# Stepwise replacements in a minibinder against Thermus thermophilus HU

Target, DNA-binding protein HU: AAKKTVTKADLVDQVAQATGLKKKDVKAMVDALLAKVEEALANGSKVQLTGFGTFEVRKRKARTGVKPGTKEKIKIPATQYPAFKPGKALKDKVKK

Starting design, a 72-residue minibinder: MSEADRIREEMKGIAQRILALDRAFDRSKDDPERRMMIAGAIITLFNQFLPKLKRLAELTGDEKILALFPNQ

In silico complex, binder last:
Amino acid sequence: AAKKTVTKADLVDQVAQATGLKKKDVKAMVDALLAKVEEALANGSKVQLTGFGTFEVRKRKARTGVKPGTKEKIKIPATQYPAFKPGKALKDKVKK
Amino acid sequence: MSEADRIREEMKGIAQRILALDRAFDRSKDDPERRMMIAGAIITLFNQFLPKLKRLAELTGDEKILALFPNQ
């Protein structure tokens, strides 16, 4: 079980220690990556991180729902949402 | 120079390029095509950085970093 959450700051510290890069530079790199993923997804692009997985935008189809508090049927329009598709190697690692 | 030292130097160079591109991205607010090009370049450089980080961790026995990557 996850005993605690690994934060962005924890990852920054670990990478800086392993590489000898300054913490501030590693943080700026991580922030840059996250911002570029956000911009790419907003523009309809996918972001593939080799060996890990892919960030993408997925769509839910339009459907019929029920208006809250009534039995009236309404059309719920198609929507989009961000998602992460893990690669096979990552899925395999978590399964064990 | 050891393989680990060489990899650290290569990663430092990649990091410097990512940070320079990020500054250029911030300066390109009025040029969407340039921003998309820069974003792609940064992501490409991260895809070069991550395997080197994994290899460095393998060479140095850094179990915390190795835990971040899928199995070999």

The site combined a helical surface of the target, including Val15, Thr19, Met29 and Leu33, with its loop residue Leu21 and a strand region from Val47 to Phe52. Target Lys36 and Glu39 formed a charged edge. Two binder helices covered this site, and a C-terminal tail reached toward target Lys93.

All structures were predicted, and every change in binding was a computational estimate rather than a measurement. Each step was made on the best design so far, the baseline, and compared with it. Below, residues belong to the binder unless assigned to the target.

## Step 1: methionine 11 to leucine, leucine 68 to phenylalanine

These replacements left predicted affinity essentially unchanged, and the starting design remained the baseline. Leu11 rested against target Thr19 as methionine had. The larger Phe68 kept the contact with target Leu11 and added target Val6 and Gln14, but other contacts lapsed, including that of Pro70 with target Phe52.

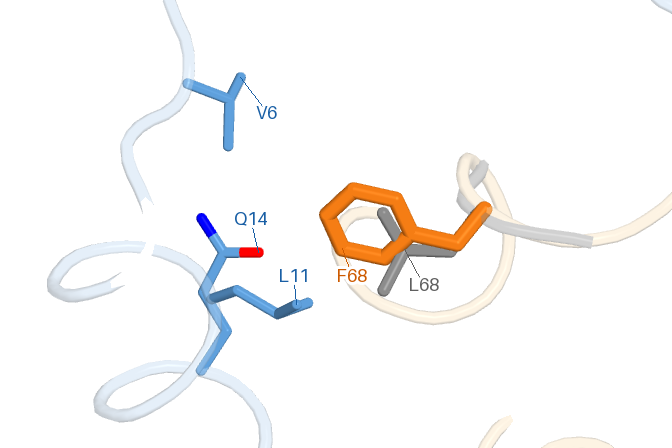
Leucine 68 to phenylalanine near target Val6, Leu11 and Gln14, with the old side chain gray, the new one orange and target residues blue. Dashes in these pictures mark polar contacts in a single prediction; the discussion ignores those that don't recur across predictions.

## Step 2: proline 51 to alanine, isoleucine 65 to valine

This pair outperformed the baseline in silico and was carried forward. The contacts did not explain the gain: neither residue at position 51 steadily touched the target, and Val65 only grazed target Gln14 and Ala18, where isoleucine had packed. Removing a proline may have favored the second helix, since proline cannot donate a backbone hydrogen bond, but neither replacement was tested alone.

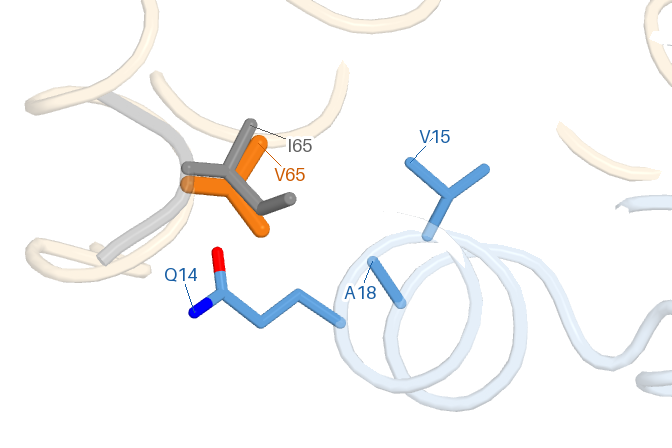
Isoleucine 65 to valine beside target Gln14, Val15 and Ala18.

## Step 3: phenylalanine 25 to leucine, proline 70 to alanine

The predicted effect was strongly negative, and both replacements were dropped. Phe25 had lain against target Lys36 and Glu39, and Pro70 against target Phe52, Ala89 and Leu90. The variant could not be placed reliably on the target, so its contacts were unknown. Trimming two separate patches at once may have cost too much packing.

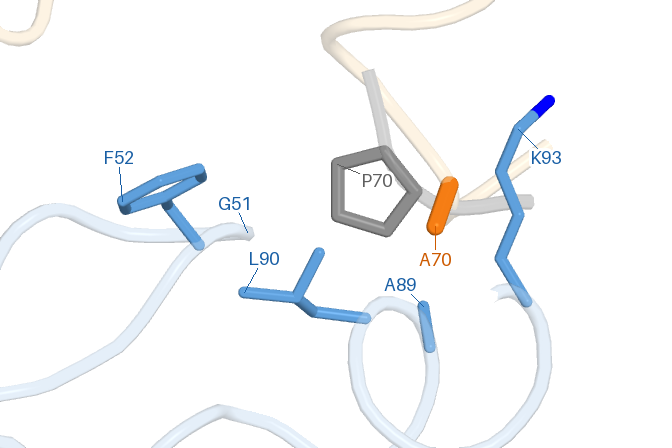
Proline 70 to alanine among target Phe52, Ala89 and Leu90.

## Step 4: lysine 12 to glutamate, aspartate 22 to isoleucine, phenylalanine 25 to leucine, proline 70 to glutamate

Predicted affinity was far lower with this set, so the baseline stood. Again no reliable binding geometry emerged. Isoleucine could not reproduce the salt bridge from Asp22 to target Lys36, and glutamate put a charge where Pro70 had met nonpolar target residues. Either could have contributed.

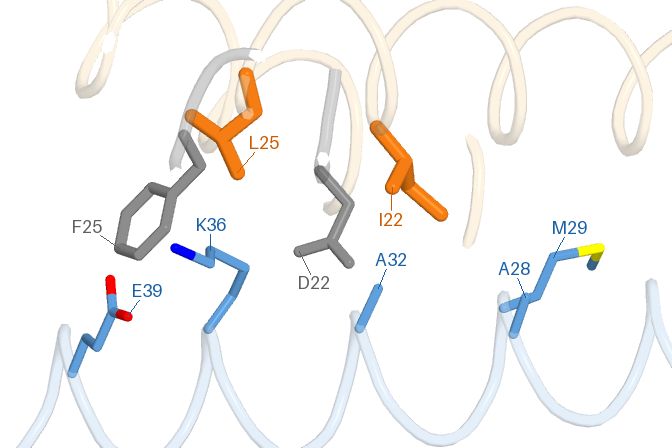
Aspartate 22 to isoleucine and phenylalanine 25 to leucine near target Ala32, Lys36 and Glu39.

## Step 5: asparagine 47 to glutamine, asparagine 71 to proline

The pair performed about as well as the baseline in silico and was not kept. Asn47 had hydrogen-bonded to the backbone of target Gln48 and Thr50. The longer glutamine retained the latter bond and still lay against target Leu49. Pro71 touched target Lys93 as asparagine had.

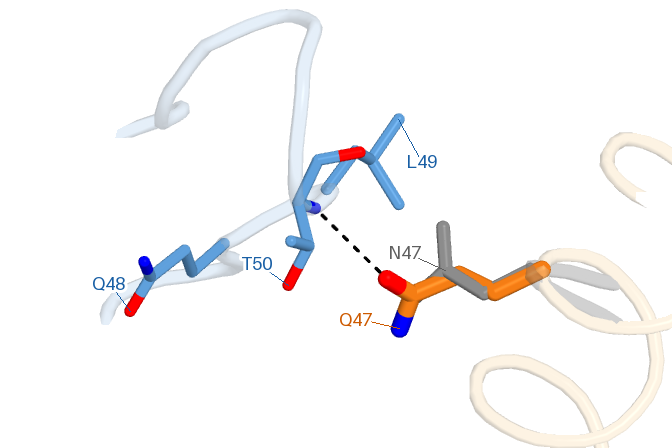
Asparagine 47 to glutamine beside target Gln48, Leu49 and Thr50.

## Step 6: alanine 15 to leucine, lysine 64 to glutamate, alanine 67 to glutamate, leucine 68 to phenylalanine

The modelled interface improved, and all four replacements entered the baseline. Whereas Ala15 had touched target Leu21, the longer leucine reached target Asp25, Val26 and Met29. Glu67 kept a backbone hydrogen bond to target Lys93 and added a salt bridge with it. Phe68 met target Leu11 and Gln14, while Glu64 had no stable partner. Fuller packing and charge pairing were plausible causes, though their shares could not be separated.

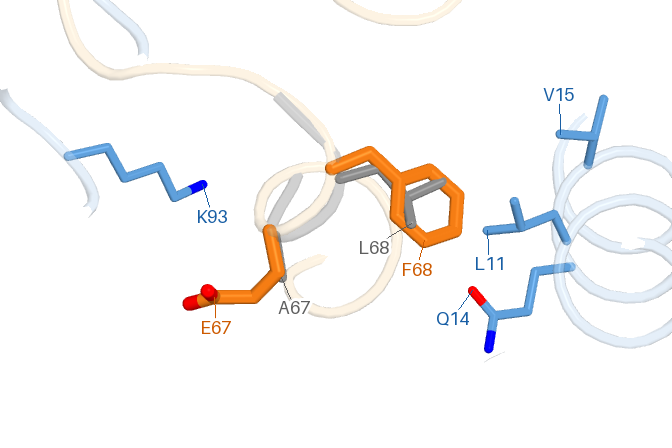
Leucine 68 to phenylalanine and alanine 67 to glutamate with target Leu11, Gln14 and Lys93.

## Step 7: aspartate 22 to tyrosine, leucine 50 to tyrosine, leucine 66 to glutamate, proline 70 to methionine

This variant underperformed severely in silico and was discarded. Tyr22 touched target Ala32 and Lys36 but lacked the charge for a salt bridge. Met70 lost proline's seat on target Gly51, Phe52, Ala89 and Leu90. These losses were the likelier causes, since Tyr50 still met target Phe52 and position 66 had made little contact beforehand.

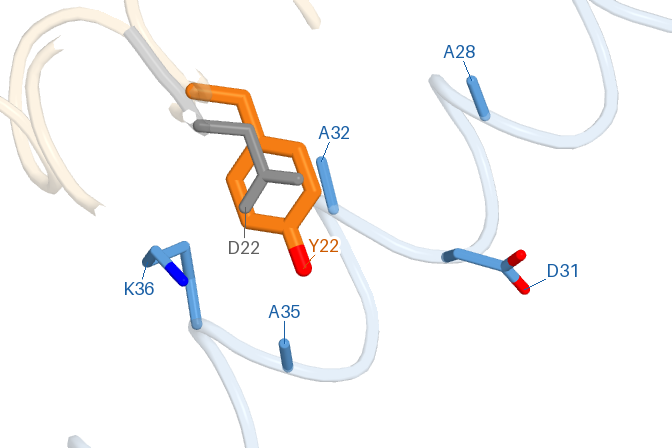
Aspartate 22 to tyrosine near target Asp31, Ala32 and Lys36.

## Step 8: glutamine 16 to tyrosine, phenylalanine 69 to serine

The predicted effect was neutral, leaving the baseline in place. Tyr16 hydrogen-bonded to target Asp25, which glutamine had only brushed. Ser69 stayed against target Phe52, but the backbone hydrogen bond from this position to target Lys93 disappeared. Gain and loss may have cancelled.

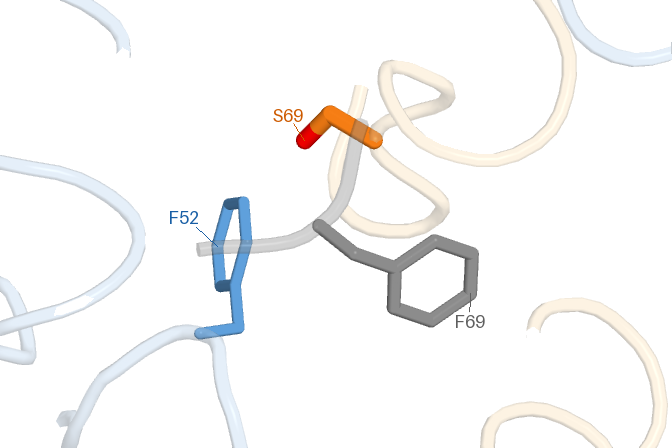
Phenylalanine 69 to serine beside target Phe52, with the old binder overlaid on the new pose.

## Step 9: glutamate 9 to alanine, methionine 11 to leucine

Predicted affinity barely moved, and neither replacement was retained. Position 9 had no lasting target contact in either form, and leucine again took over methionine's packing against target Thr19, consistent with their similar size and nonpolar character.

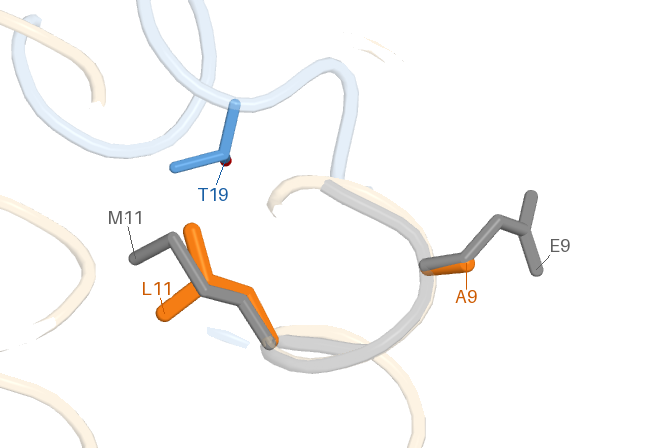
Methionine 11 to leucine and glutamate 9 to alanine, shown with target Thr19.

## Step 10: methionine 36 to arginine, glutamate 67 to alanine, phenylalanine 68 to isoleucine, proline 70 to alanine

The modelled interface deteriorated, so this set was rejected. Arg36 gave up methionine's contacts with target Ala40 and Asn43. Ala67 lost both the salt bridge and the hydrogen bond to target Lys93, and Ala70 left the patch around target Phe52. Although Ile68 preserved its predecessor's contacts, a looser tail probably contributed.

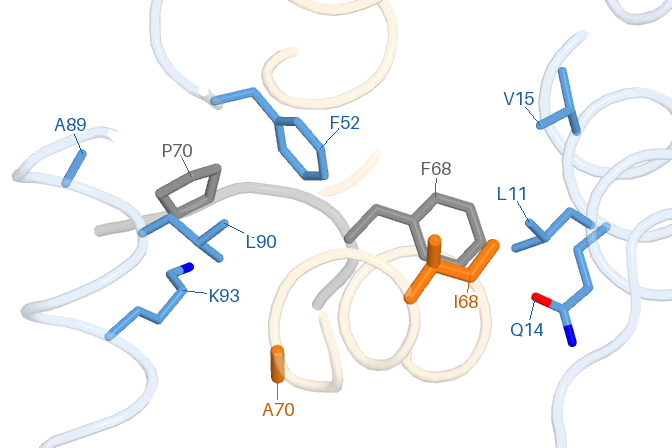
Phenylalanine 68 to isoleucine and proline 70 to alanine with target Leu11, Gln14, Phe52 and Lys93.

## Step 11: methionine 36 to glutamine, aspartate 62 to tyrosine, proline 70 to valine

In silico, this combination roughly matched the baseline and was not adopted. Gln36 only skimmed target Ser45, while Tyr62 gained a hydrogen bond to target Gln17 and packing against target Ala18. Val70 kept only target Phe52 among proline's partners. Valine may have been a tolerable substitute, or the tyrosine may have offset the losses.

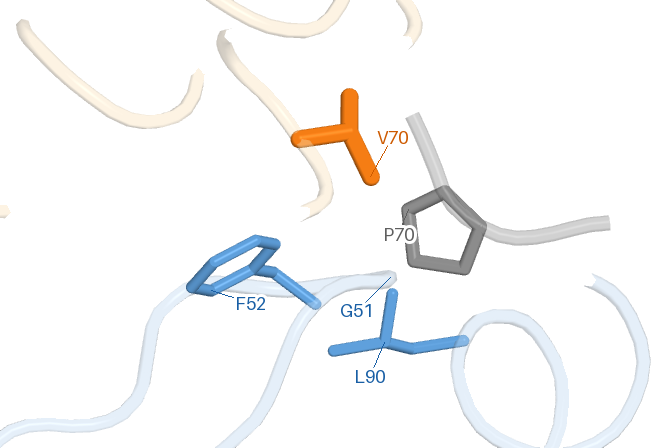
Proline 70 to valine near target Gly51, Phe52 and Leu90, with the old binder overlaid on the new pose.

## Step 12: methionine 36 to arginine, alanine 39 to histidine, phenylalanine 46 to alanine, proline 70 to alanine

Predicted affinity was lower, and the baseline was kept. His39 added a hydrogen bond to the backbone of target Lys36, but Arg36 again disengaged, Ala46 no longer reached target Met29, and Ala70 made only glancing contacts. The replacements at positions 36 and 70 were shared with step 10, which suggested a common cause without proving one.

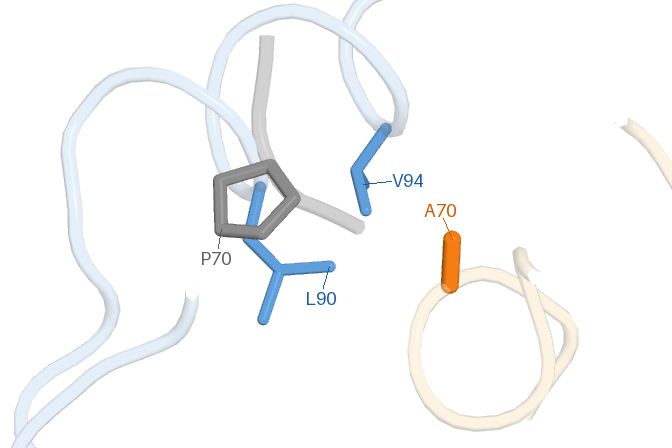
Proline 70 to alanine near target Leu90 and Val94, with the old binder overlaid on the new pose.

## Step 13: asparagine 47 to isoleucine, leucine 50 to methionine, leucine 56 to threonine, phenylalanine 69 to glutamate

Together these had a negative predicted effect and were set aside. Ile47 still touched target Leu49, but its side chain could not hydrogen-bond to the target backbone. Thr56 lost target Thr19, Met50 only grazed target Phe52, and Glu69 lost target Phe52 and Lys93. The decline could have reflected both polar and nonpolar losses.

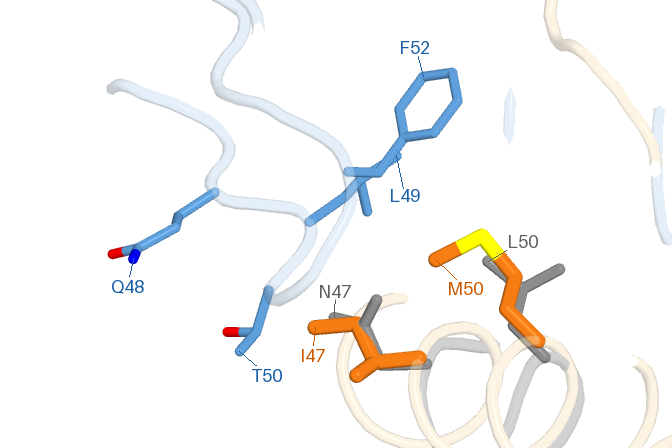
Asparagine 47 to isoleucine and leucine 50 to methionine beside target Gln48, Leu49, Thr50 and Phe52.

## Step 14: methionine 11 to leucine, alanine 39 to valine, lysine 54 to arginine

Predicted affinity was slightly higher, making this variant the baseline. Val39 extended alanine's contact with target Lys36 to target Glu39. Where lysine had found no steady partner, Arg54 hydrogen-bonded to the backbone of target Thr50 and lay against target Gly51. Leu11 had twice appeared in neutral steps, so the other two were likelier contributors. Loss of the salt bridge from Arg35 to target Glu39 may have limited the gain.

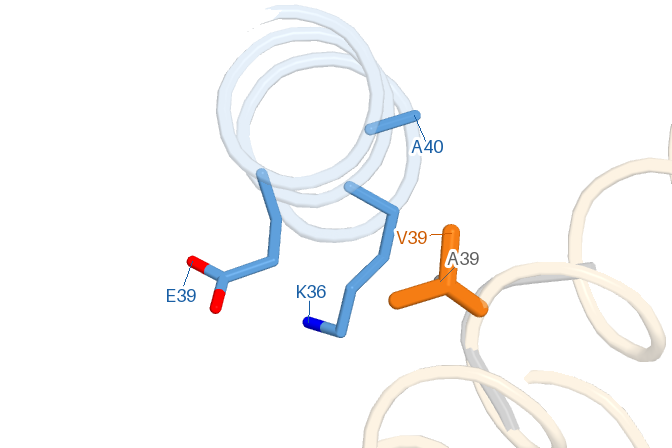
Alanine 39 to valine beside target Lys36, Glu39 and Ala40.

## Step 15: arginine 8 to threonine, leucine 11 to tryptophan, asparagine 71 to glutamine

The modelled interface deteriorated sharply, and none of these was kept. Thr8 lost arginine's hydrogen bond to the backbone of target Ala18. Trp11 still touched target Thr19, and position 71 remained unengaged. The binder shifted on the target, perhaps because of the lost bond or tryptophan's bulk, and Lys12 parted from target Leu21.

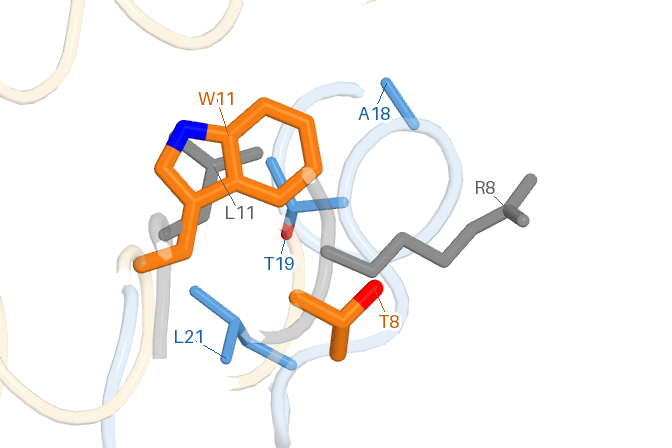
Leucine 11 to tryptophan and arginine 8 to threonine near target Ala18, Thr19 and Leu21.

## Step 16: phenylalanine 25 to tyrosine, phenylalanine 46 to alanine

No clear change in affinity was predicted, and the baseline stayed. Tyr25 held target Lys36 but not target Glu39. Ala46 retained target Leu33 while losing target Met29 and Leu49. New tail contacts, such as Phe69 with target Gln14, may have compensated for the missing ring.

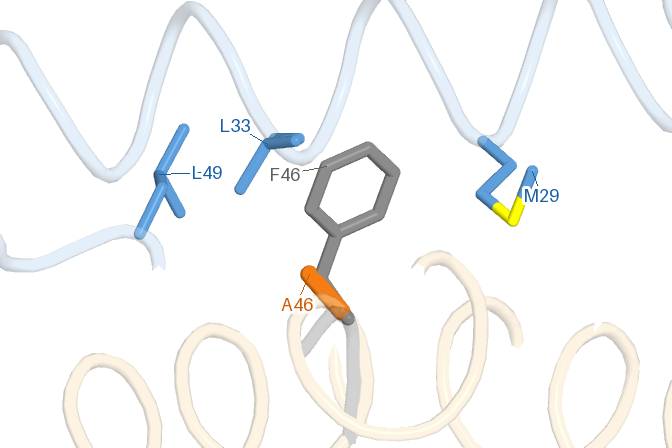
Phenylalanine 46 to alanine among target Met29, Leu33 and Leu49.

## Step 17: lysine 12 to glutamate, aspartate 22 to isoleucine, phenylalanine 25 to leucine

This set underperformed by a wide margin in silico and was rejected. Glu12 still touched target Leu21, but Leu25 lost target Glu39 and Ile22 lost the salt bridge to target Lys36. That lysine now lay close to the similarly charged Arg35, suggesting repulsion. Unlike in step 4, Pro70 was intact, so these three replacements sufficed for a large predicted loss.

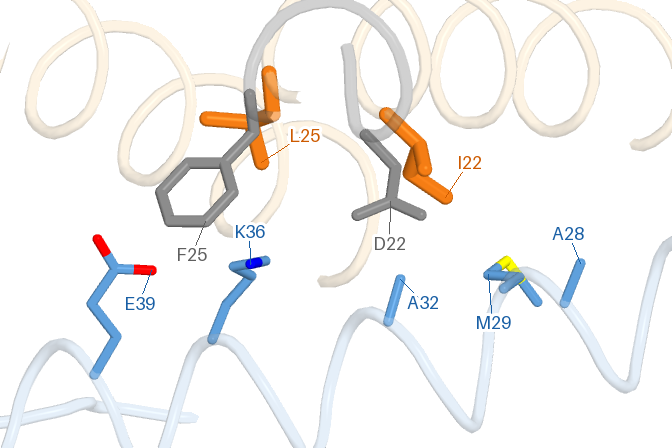
Aspartate 22 to isoleucine and phenylalanine 25 to leucine near target Ala32, Lys36 and Glu39.

## The final design

The best design combined the replacements from steps 2, 6 and 14, and its predicted affinity was far higher than that of the start.

Final sequence: MSEADRIREELKGILQRILALDRAFDRSKDDPERRMMIVGAIITLFNQFLAKLRRLAELTGDEEVLEFFPNQ

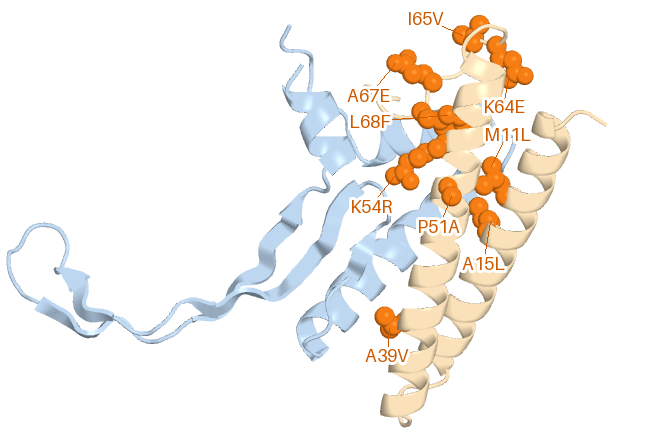
The final complex, with the target pale blue, the binder pale orange and side chains that differ from the start as orange spheres.

## What this target wants from a binder

The predictions favored a nonpolar face spanning both helices. Leu15, Ile18, Leu19, Phe46 and Phe49 gathered around target Met29, while Leu11 and Leu56 covered target Thr19. Position 11 accepted methionine or leucine, and position 46 tolerated alanine in one combination. Valine at 39 and alanine in place of the helical Pro51 each belonged to a favorable set.

Around this face, the predictions favored aspartate at 22 to pair with target Lys36, an aromatic ring at 25, and side chains able to hydrogen-bond to the target backbone: arginine at 8 and 54, and an amide at 47. In the tail they favored Glu67 and Pro70, with valine at 70 tolerated once, although tail contacts varied and were not part of the confidently modelled final interface.

The replacements to avoid were those accompanying predicted losses: isoleucine or tyrosine at 22, leucine at 25, arginine at 36, isoleucine at 47, tryptophan at 11 with threonine at 8, and alanine, glutamate or methionine at 70. Because every step changed several residues, these preferences remained inferences from combinations.